# Shaping a nanobody against a Clostridiaceae Rho guanine nucleotide exchange factor

An arginine, carrying its positive charge among tyrosines and aliphatic side chains, marks the site considered here. The target is a Rho guanine nucleotide exchange factor from Clostridiaceae, or possibly one domain of it, and the binder is a 114-residue nanobody.

Target sequence: MKKDVIISIRGKQELGDPEADVIELTTAGRFYRRGRAYYVSYEESEMTGLLGTRTTLKVQPDTVSVIRTGLSPSQLVFERGKRHVTLYHTEYGSMEVAVSTERIEHALTDEGGTIEVRYAIEIDHVHAGINELSVSVRDA

Starting nanobody: QVQLVESGGGLVQVGGSLRLSCVVSGSVSILLVVGWYRQAPGKRREMVADINRDIGRIYAGSVKGRFTISRDNAKKTSYLQMNNVKPEDTGVYYCRLKRSRDYWGQGTQVTVSS

Structure prediction before any mutation:
């Protein structure tokens, strides 16, 4: 199964902070299944600041990966009950980013559905905040 | 086209506070990847604070705990709250919006007096 979809993305950063921020995006993309994994893929735009980058969410039973390829490559792995550490590269240097997933829920079928992740971020071993990512996938 | 205009710079005493604003105009509906950079005389422009899509707010070590970046997408404005300023914070502060390319303001001077 592989089809064109509409992808709605909501991000909330630093929950519980008075300066907490909410970002909402809607974009066209592709939705497909390979083996036991679902893939939600879309091109970033100039509006997002990541033009030339393709973002793919790989959804497995206990793991969601956010994979960016092209001009702004990166990867974050969300895994239920696990802490994942990666070297995160930015234009102004690299930093050790640890992601501890507090909640991961997804309900995807070949018809589409939702992905929800709540995670804590550490930068260079210092707590930086708690974020939420919500994604919905529906027919184009 | 996209234009960035910084304001709020000026003279501030050591230990004081200052709030910088960056108003974005033109064909922009959302400020997603925004930051503040600074350049002191004879030095390279350096990141001060940035809003990262995945991580959230990121700060240079020299300003962590003293400066706060924020944005208001309804007003298309980014802010840098500078508290407990030090002489080394003196420089020209630029806001940055990353889209198909980087957009920069003309800069606003901050001078910290002892």
């Amino acid at each position: 199964m592989k089809k064109d979809v509409i992808i709605s993305i909501r991000g909330k950063q630093e929950l519980g902070d008075p300066e907490a921020d909410v970002i909402e995006l809607t974009t066209a993309g592709r939705f497909y299944r390979r083996g036991r994994a679902y893939y939600v893929s879309y091109e970033e735009s100039e509006m997002t600041g990541l033009l030339g980058t393709r973002t793919t969410l790989k959804v497995q039973p206990d793991t969601v990966s956010v994979i960016r390829t092209g001009l702004s490559p990166s990867q974050l792995v969300f895994e239920r009950g696990k802490r994942h550490v990666t070297l995160y590269h930015t234009e102004y240097g690299s930093m050790e980013v640890a992601v501890s997933t507090e909640r991961i829920e997804h309900a995807l079928t070949d018809e589409g559905g939702t992905i929800e992740v709540r995670y804590a971020i550490e930068i260079d071993h210092v707590h930086a905040g708690i974020n939420e990512l919500s994604v919905s996938v529906r027919d184009a | 086209q996209v234009q960035l205009v910084e304001s709020g710079g000026g003279l501030v005493q050591v230990g004081g506070s200052l709030r910088l604003s960056c108003v974005v105009s033109g064909s922009v509906s959302i400020l997603l990847v925004v930051g503040w950079y600074r350049q002191a005389p004879g030095k390279r422009r350096e990141m001060v604070a940035d809003i990262n899509r995945d991580i959230g707010r990121i700060y240079a070590g020299s300003v962590k705990g003293r400066f706060t970046i924020s944005r208001d997408n309804a007003k298309k404005t980014s802010y840098l709250q500078m508290n407990n300023v030090k002489p080394e914070d003196t420089g020209v502060y630029y806001c940055r919006l990353k889209r198909s390319r980087d957009y920069w303001g003309q800069g606003t001077q901050v001078t910290v007096s002892s």

All structures and outcomes here come from computation, not from experiment. Numbering is sequential along each chain and follows no antibody scheme. Each mutant is built on, and compared with, the best design so far, called the template.

## Mutant 1

The pair p.Arg53Asn + p.Asp54Arg greatly weakens predicted binding to the target. In the template's CDR2, Arg53 forms a salt bridge with target Glu44, and Asp54 forms one with target Arg68. The mutant has no reliable modelled position, so disrupted charge pairing is only an inferred cause.

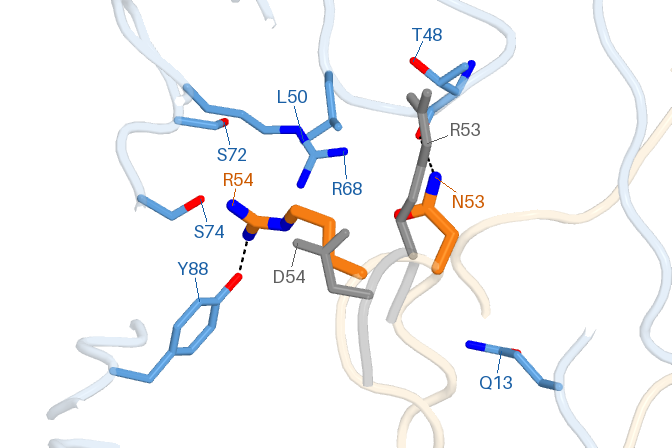
The replacements p.Arg53Asn + p.Asp54Arg near target Gln13, Arg68 and Tyr88, with old side chains gray, new ones orange and target residues blue. The close-ups each come from a single predicted structure, whose polar contacts are dashed; the text goes by what most predictions agree on, which may be fewer bonds.

## Mutant 2

If the binder undergoes p.Leu32Val + p.Asp54Arg, its complex is expected to form less readily. In CDR1, the shorter Val32 keeps target Thr48 but no longer reaches Ile23 or Leu25. Binder Arg54 rests against target Tyr88 without aspartate's salt bridge or backbone hydrogen bonds. A positive charge probably sits poorly near target Arg68, although either replacement could contribute.

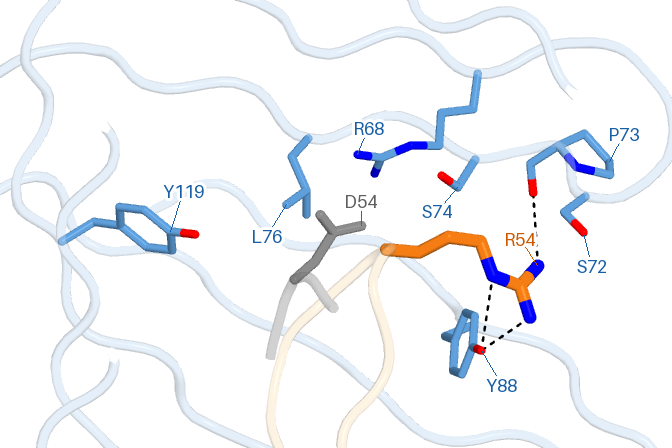
The replacement p.Asp54Arg among target Arg68, Leu76, Tyr88 and Tyr119.

## Mutant 3

Introducing p.Asp50Glu + p.Gly56Arg is predicted to lower binding sharply. In the template's CDR2, Asp50 hydrogen-bonds to target Tyr92, while Gly56 only grazes target Gln13 and Glu14. Larger side chains may crowd the loop, but the mutant complex is too uncertain to show this.

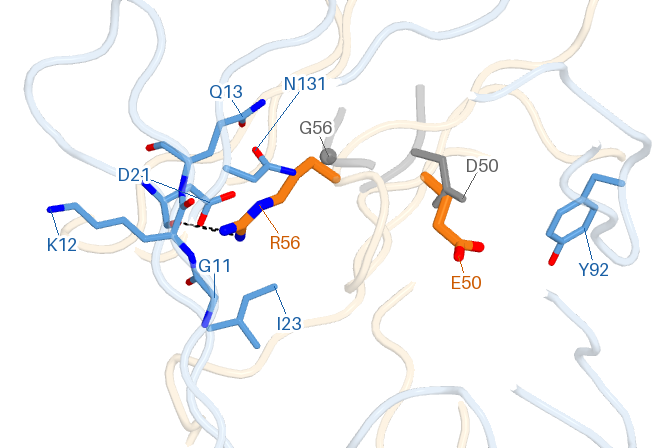
The replacements p.Asp50Glu + p.Gly56Arg with target Gln13, Asp21 and Tyr92.

## Mutant 4

The binder bearing p.Gly56Tyr + p.Ser100His is predicted to stick less well than the template. Tyr56 gains packing against target Gln13 and Asn131, but binder Asn52 and Arg53 lose their backbone hydrogen bonds to that glutamine. In CDR3, His100 largely gives up serine's contact with target Glu46. The added bulk may cost more than it supplies.

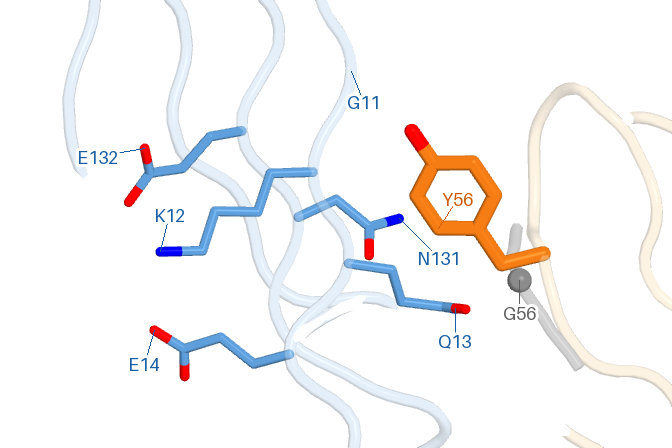
The replacement p.Gly56Tyr beside target Gln13, Glu14 and Asn131.

## Mutant 5

In the p.Asn52Ser + p.Gly56Asp mutant, computed recognition of the target is far poorer than in the template. Binder Asn52 ordinarily bonds to target Gln13 and lies against Tyr88, but no dependable arrangement emerges for the mutant. Three different side chains at binder position 56 now accompany losses, suggesting a need for glycine's small size or flexibility, though none is tested alone.

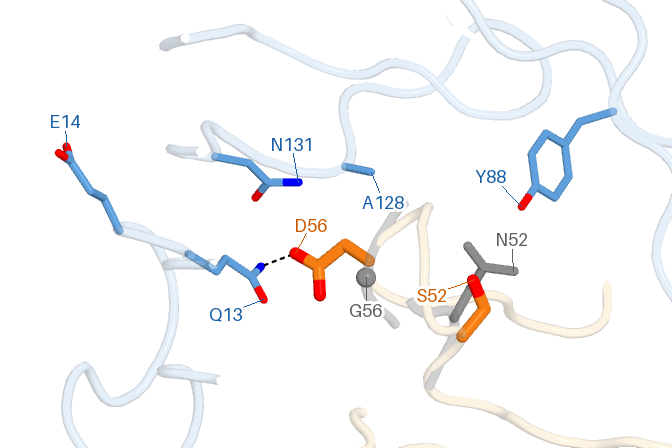
The replacements p.Asn52Ser + p.Gly56Asp near target Gln13, Glu14 and Tyr88.

## Mutant 6

Put simply, p.Arg99Tyr + p.Ser100Gly makes the modelled binder stick more tightly. In CDR3, Tyr99 gives up arginine's salt bridge to target Glu46 but still lies against target Glu46 and Met47. Gly100 forms a main-chain hydrogen bond with the backbone of that glutamate, perhaps because glycine allows a closer approach. Both replacements enter the template.

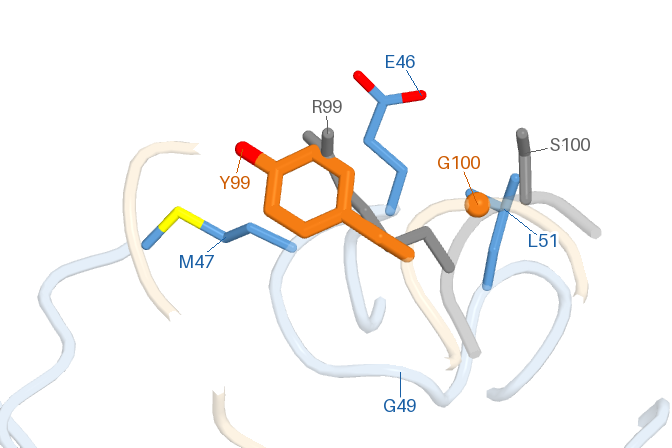
The replacements p.Arg99Tyr + p.Ser100Gly beside target Glu46 and Met47.

## Mutant 7

The combination p.Val33Gln + p.Ile58Met weakens predicted binding. In CDR1, Gln33 exchanges valine's packing against target Gly49 for a hydrogen bond to the backbone of target Thr48, a bond that binder Arg53 loses. In CDR2, Met58 keeps target Met95 but trades Tyr92 for Ile123. Burying a polar amide may be costly when it merely takes over an existing bond.

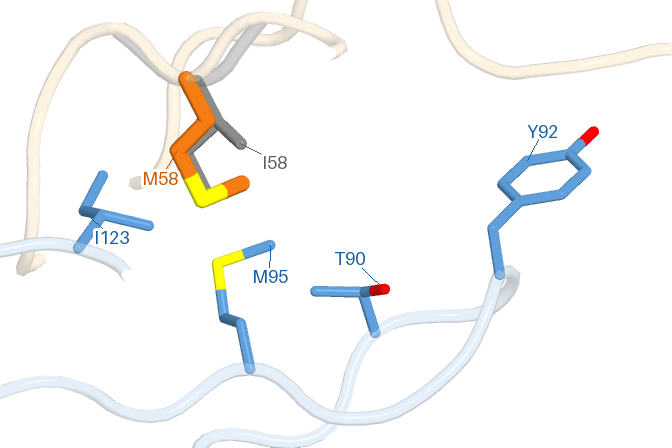
The replacement p.Ile58Met among target Tyr92, Met95 and Ile123.

## Mutant 8

With p.Val33Ile + p.Asn52Arg, the complex is expected to form more readily. The larger Ile33 reaches target Leu50 as well as Gly49. Binder Arg52 leaves target Tyr88 but retains the backbone hydrogen bond to Gln13, adding packing against Thr90 and a salt bridge with Glu91. Both the extra hydrophobic contact and the charge pair plausibly help, and the two replacements are carried forward.

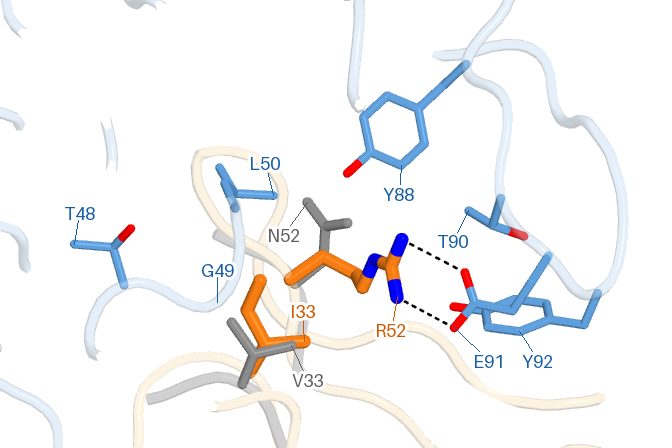
The replacements p.Val33Ile + p.Asn52Arg with target Gly49, Leu50, Thr90 and Glu91.

## Mutant 9

Introducing p.Ile30Ser + p.Asp54Phe greatly lowers computed binding. In CDR1, Ile30 covers target Ile23 and Met47, whereas serine only brushes the methionine. Binder Phe54 fits against target Ile9, Val66, Arg68 and Leu133 but cannot form aspartate's salt bridge. The new packing apparently fails to repay the combined losses.

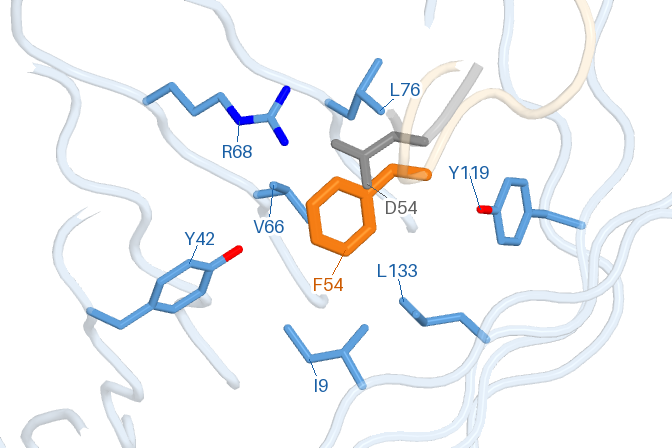
The replacement p.Asp54Phe among target Ile9, Val66, Arg68 and Leu133.

## Mutant 10

The binder bearing p.Ile30Thr + p.Asp50Glu is predicted to stick far less well than the template. Thr30, like serine, retains only a glancing contact with target Met47. Binder Glu50 keeps aspartate's charge but loses the hydrogen bond and packing with target Tyr92. This suggests that hydrophobic bulk matters at the first position and side-chain length at the second.

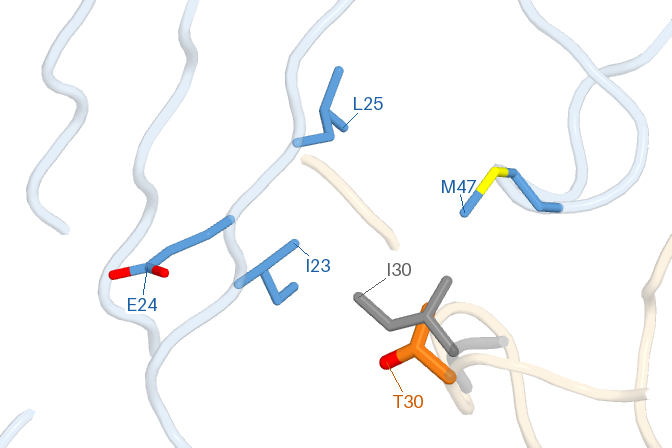
The replacement p.Ile30Thr near target Ile23, Leu25 and Met47.

## Mutant 11

In the p.Arg53Gln + p.Tyr99Ser mutant, predicted recognition is much poorer. Neutral Gln53 contacts target Gln13, Ile23 and Thr48, forfeiting arginine's salt bridge with Glu44 and hydrogen bond to Tyr42. Binder Ser99 bonds to the backbone of target Glu46 but lacks the ring's packing. Lost charge and lost surface may both count.

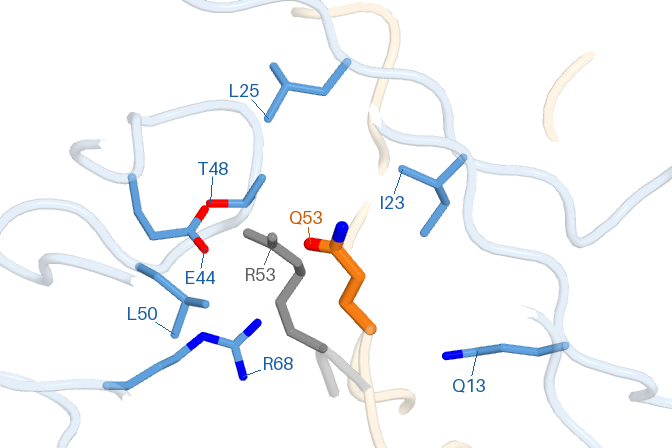
The replacement p.Arg53Gln among target Gln13, Ile23, Glu44 and Thr48.

## Mutant 12

Together, p.Arg57Trp + p.Ile58Met make the modelled binder stick far less tightly. In the template's CDR2, Arg57 lies against target Leu15 and pairs with Asp21, while binder Ile58 touches target Met95. Tryptophan cannot supply that charge pair, but the mutant cannot be placed with confidence, so the cause remains open.

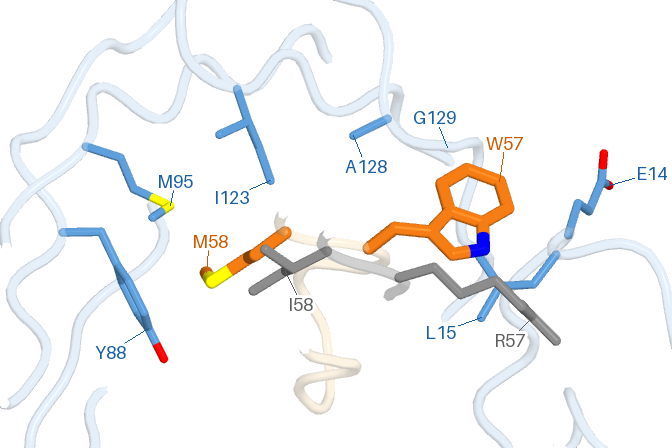
The replacements p.Arg57Trp + p.Ile58Met near target Leu15, Met95 and Ile123.

## Mutant 13

The pair p.Arg52Tyr + p.Asp54Ser severely weakens predicted binding. Tyr52 settles against target Leu50 and Tyr88, abandoning the salt bridge to Glu91. Binder Ser54 offers target Arg68 a hydrogen bond in place of a salt bridge, and binder Asp50 loses hold of target Tyr92. Removing both charge pairs probably explains much of the decline.

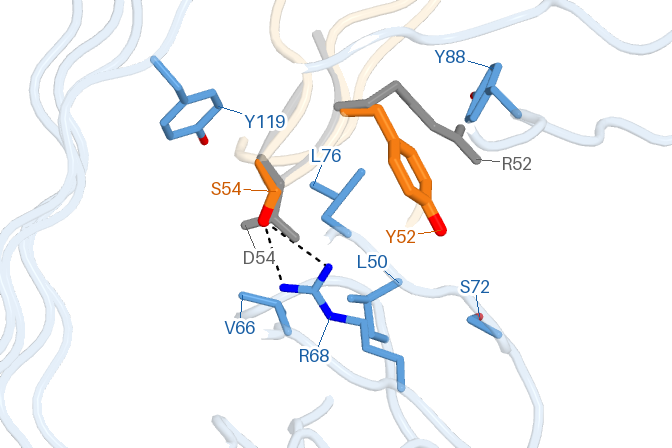
The replacements p.Arg52Tyr + p.Asp54Ser with target Leu50, Arg68 and Tyr88.

## Mutant 14

If the binder undergoes p.Ile33Tyr + p.Arg52His, its complex is expected to form less readily. Tyr33 keeps target Leu50 but loses Gly49. Binder His52 preserves the bond to target Gln13 and touches Tyr88 instead of Thr90 and Glu91. Histidine, shorter and mostly neutral, seems a poor substitute for arginine, and binder Asp50 again parts from target Tyr92.

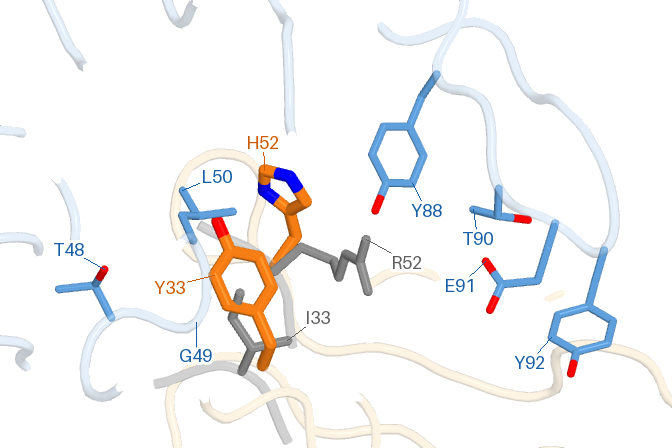
The replacements p.Ile33Tyr + p.Arg52His near target Gly49, Leu50, Tyr88 and Glu91.

## Mutant 15

Introducing p.Leu32Ile + p.Val34Ile raises predicted binding. In CDR1, Ile32 meets target Ile23, Leu25 and Thr48 just as leucine does, and position 34 has no stable target contact before or after. These contacts do not explain the gain. Elsewhere, binder Lys98 gains a salt bridge with target Glu91, although binder Asp50 and Asp102 also come near that like charge. Both replacements join the template.

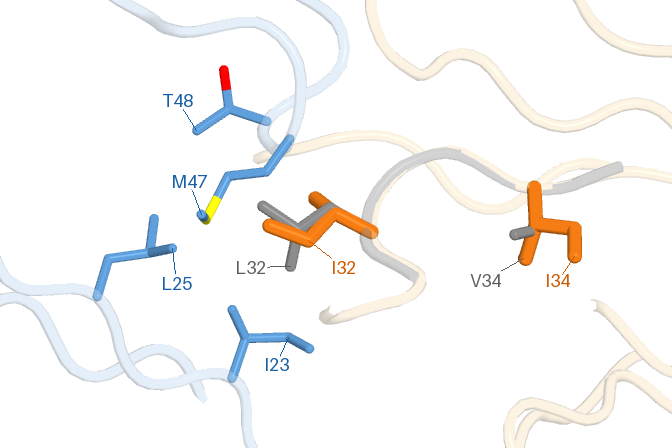
The replacements p.Leu32Ile + p.Val34Ile with target Ile23, Leu25 and Thr48.

## Mutant 16

The binder bearing p.Leu31Val + p.Arg57Ile is predicted to stick less well than the template. Val31 packs more closely against target Ile23, but neighbouring binder Ile30 loses its packing. Ile57 keeps target Leu15 and adds a main-chain hydrogen bond with Ala128, while the salt bridge to target Asp21 disappears. The losses apparently outweigh the gains, and the template stands.

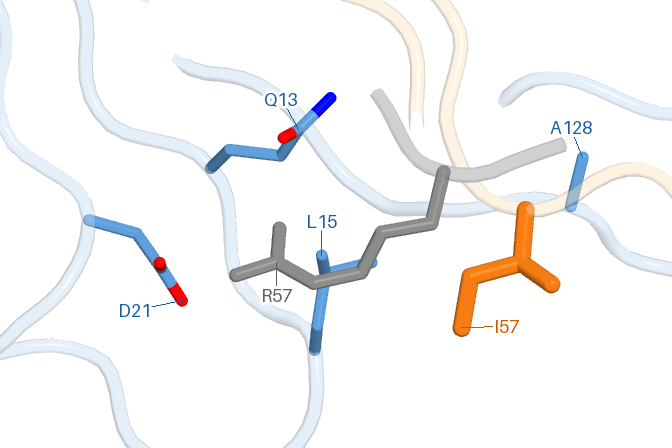
The replacement p.Arg57Ile beside target Leu15, Asp21 and Ala128.

## The resulting design

Mutant 15 is the best design overall, combining p.Leu32Ile + p.Val33Ile + p.Val34Ile + p.Asn52Arg + p.Arg99Tyr + p.Ser100Gly. Its interface is confidently modelled, and its predicted binding is far better than that of the starting nanobody.

Final sequence: QVQLVESGGGLVQVGGSLRLSCVVSGSVSILIIIGWYRQAPGKRREMVADIRRDIGRIYAGSVKGRFTISRDNAKKTSYLQMNNVKPEDTGVYYCRLKYGRDYWGQGTQVTVSS

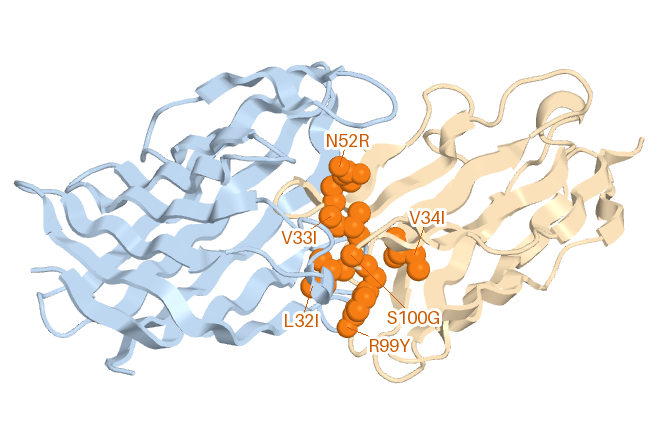
The whole final complex, with the target pale blue, the binder pale orange and side chains that differ from the start as orange spheres.

## What this target wants from a binder

Because the replacements come in pairs, preferences at single positions are inferences.

The predictions favor a CDR2 that answers each charge with its opposite: binder Asp54 for target Arg68, and binder Arg52, Arg53 and Arg57 for target Glu91, Glu44 and Asp21, respectively. They also favor the short Asp50 against target Tyr92 and glycine at binder position 56. Binder Ile55, never varied, fills a hydrophobic patch formed by target Leu76, Tyr88, Val97, Ile121 and Ile123.

In CDR1, the predictions favor isoleucines at positions 30, 32 and 33, covering target Ile23, Leu25 and the stretch from Met47 to Leu50, with binder Ile34 possibly helping indirectly. In CDR3, they favor Tyr99 with Gly100 against target Glu46 and Met47.

The predictions argue against neutralizing or reversing the CDR2 charges, lengthening binder Asp50, adding a side chain at position 56, or placing a small polar residue at position 30. They also counsel judging any new contact by the contacts it displaces elsewhere in the interface.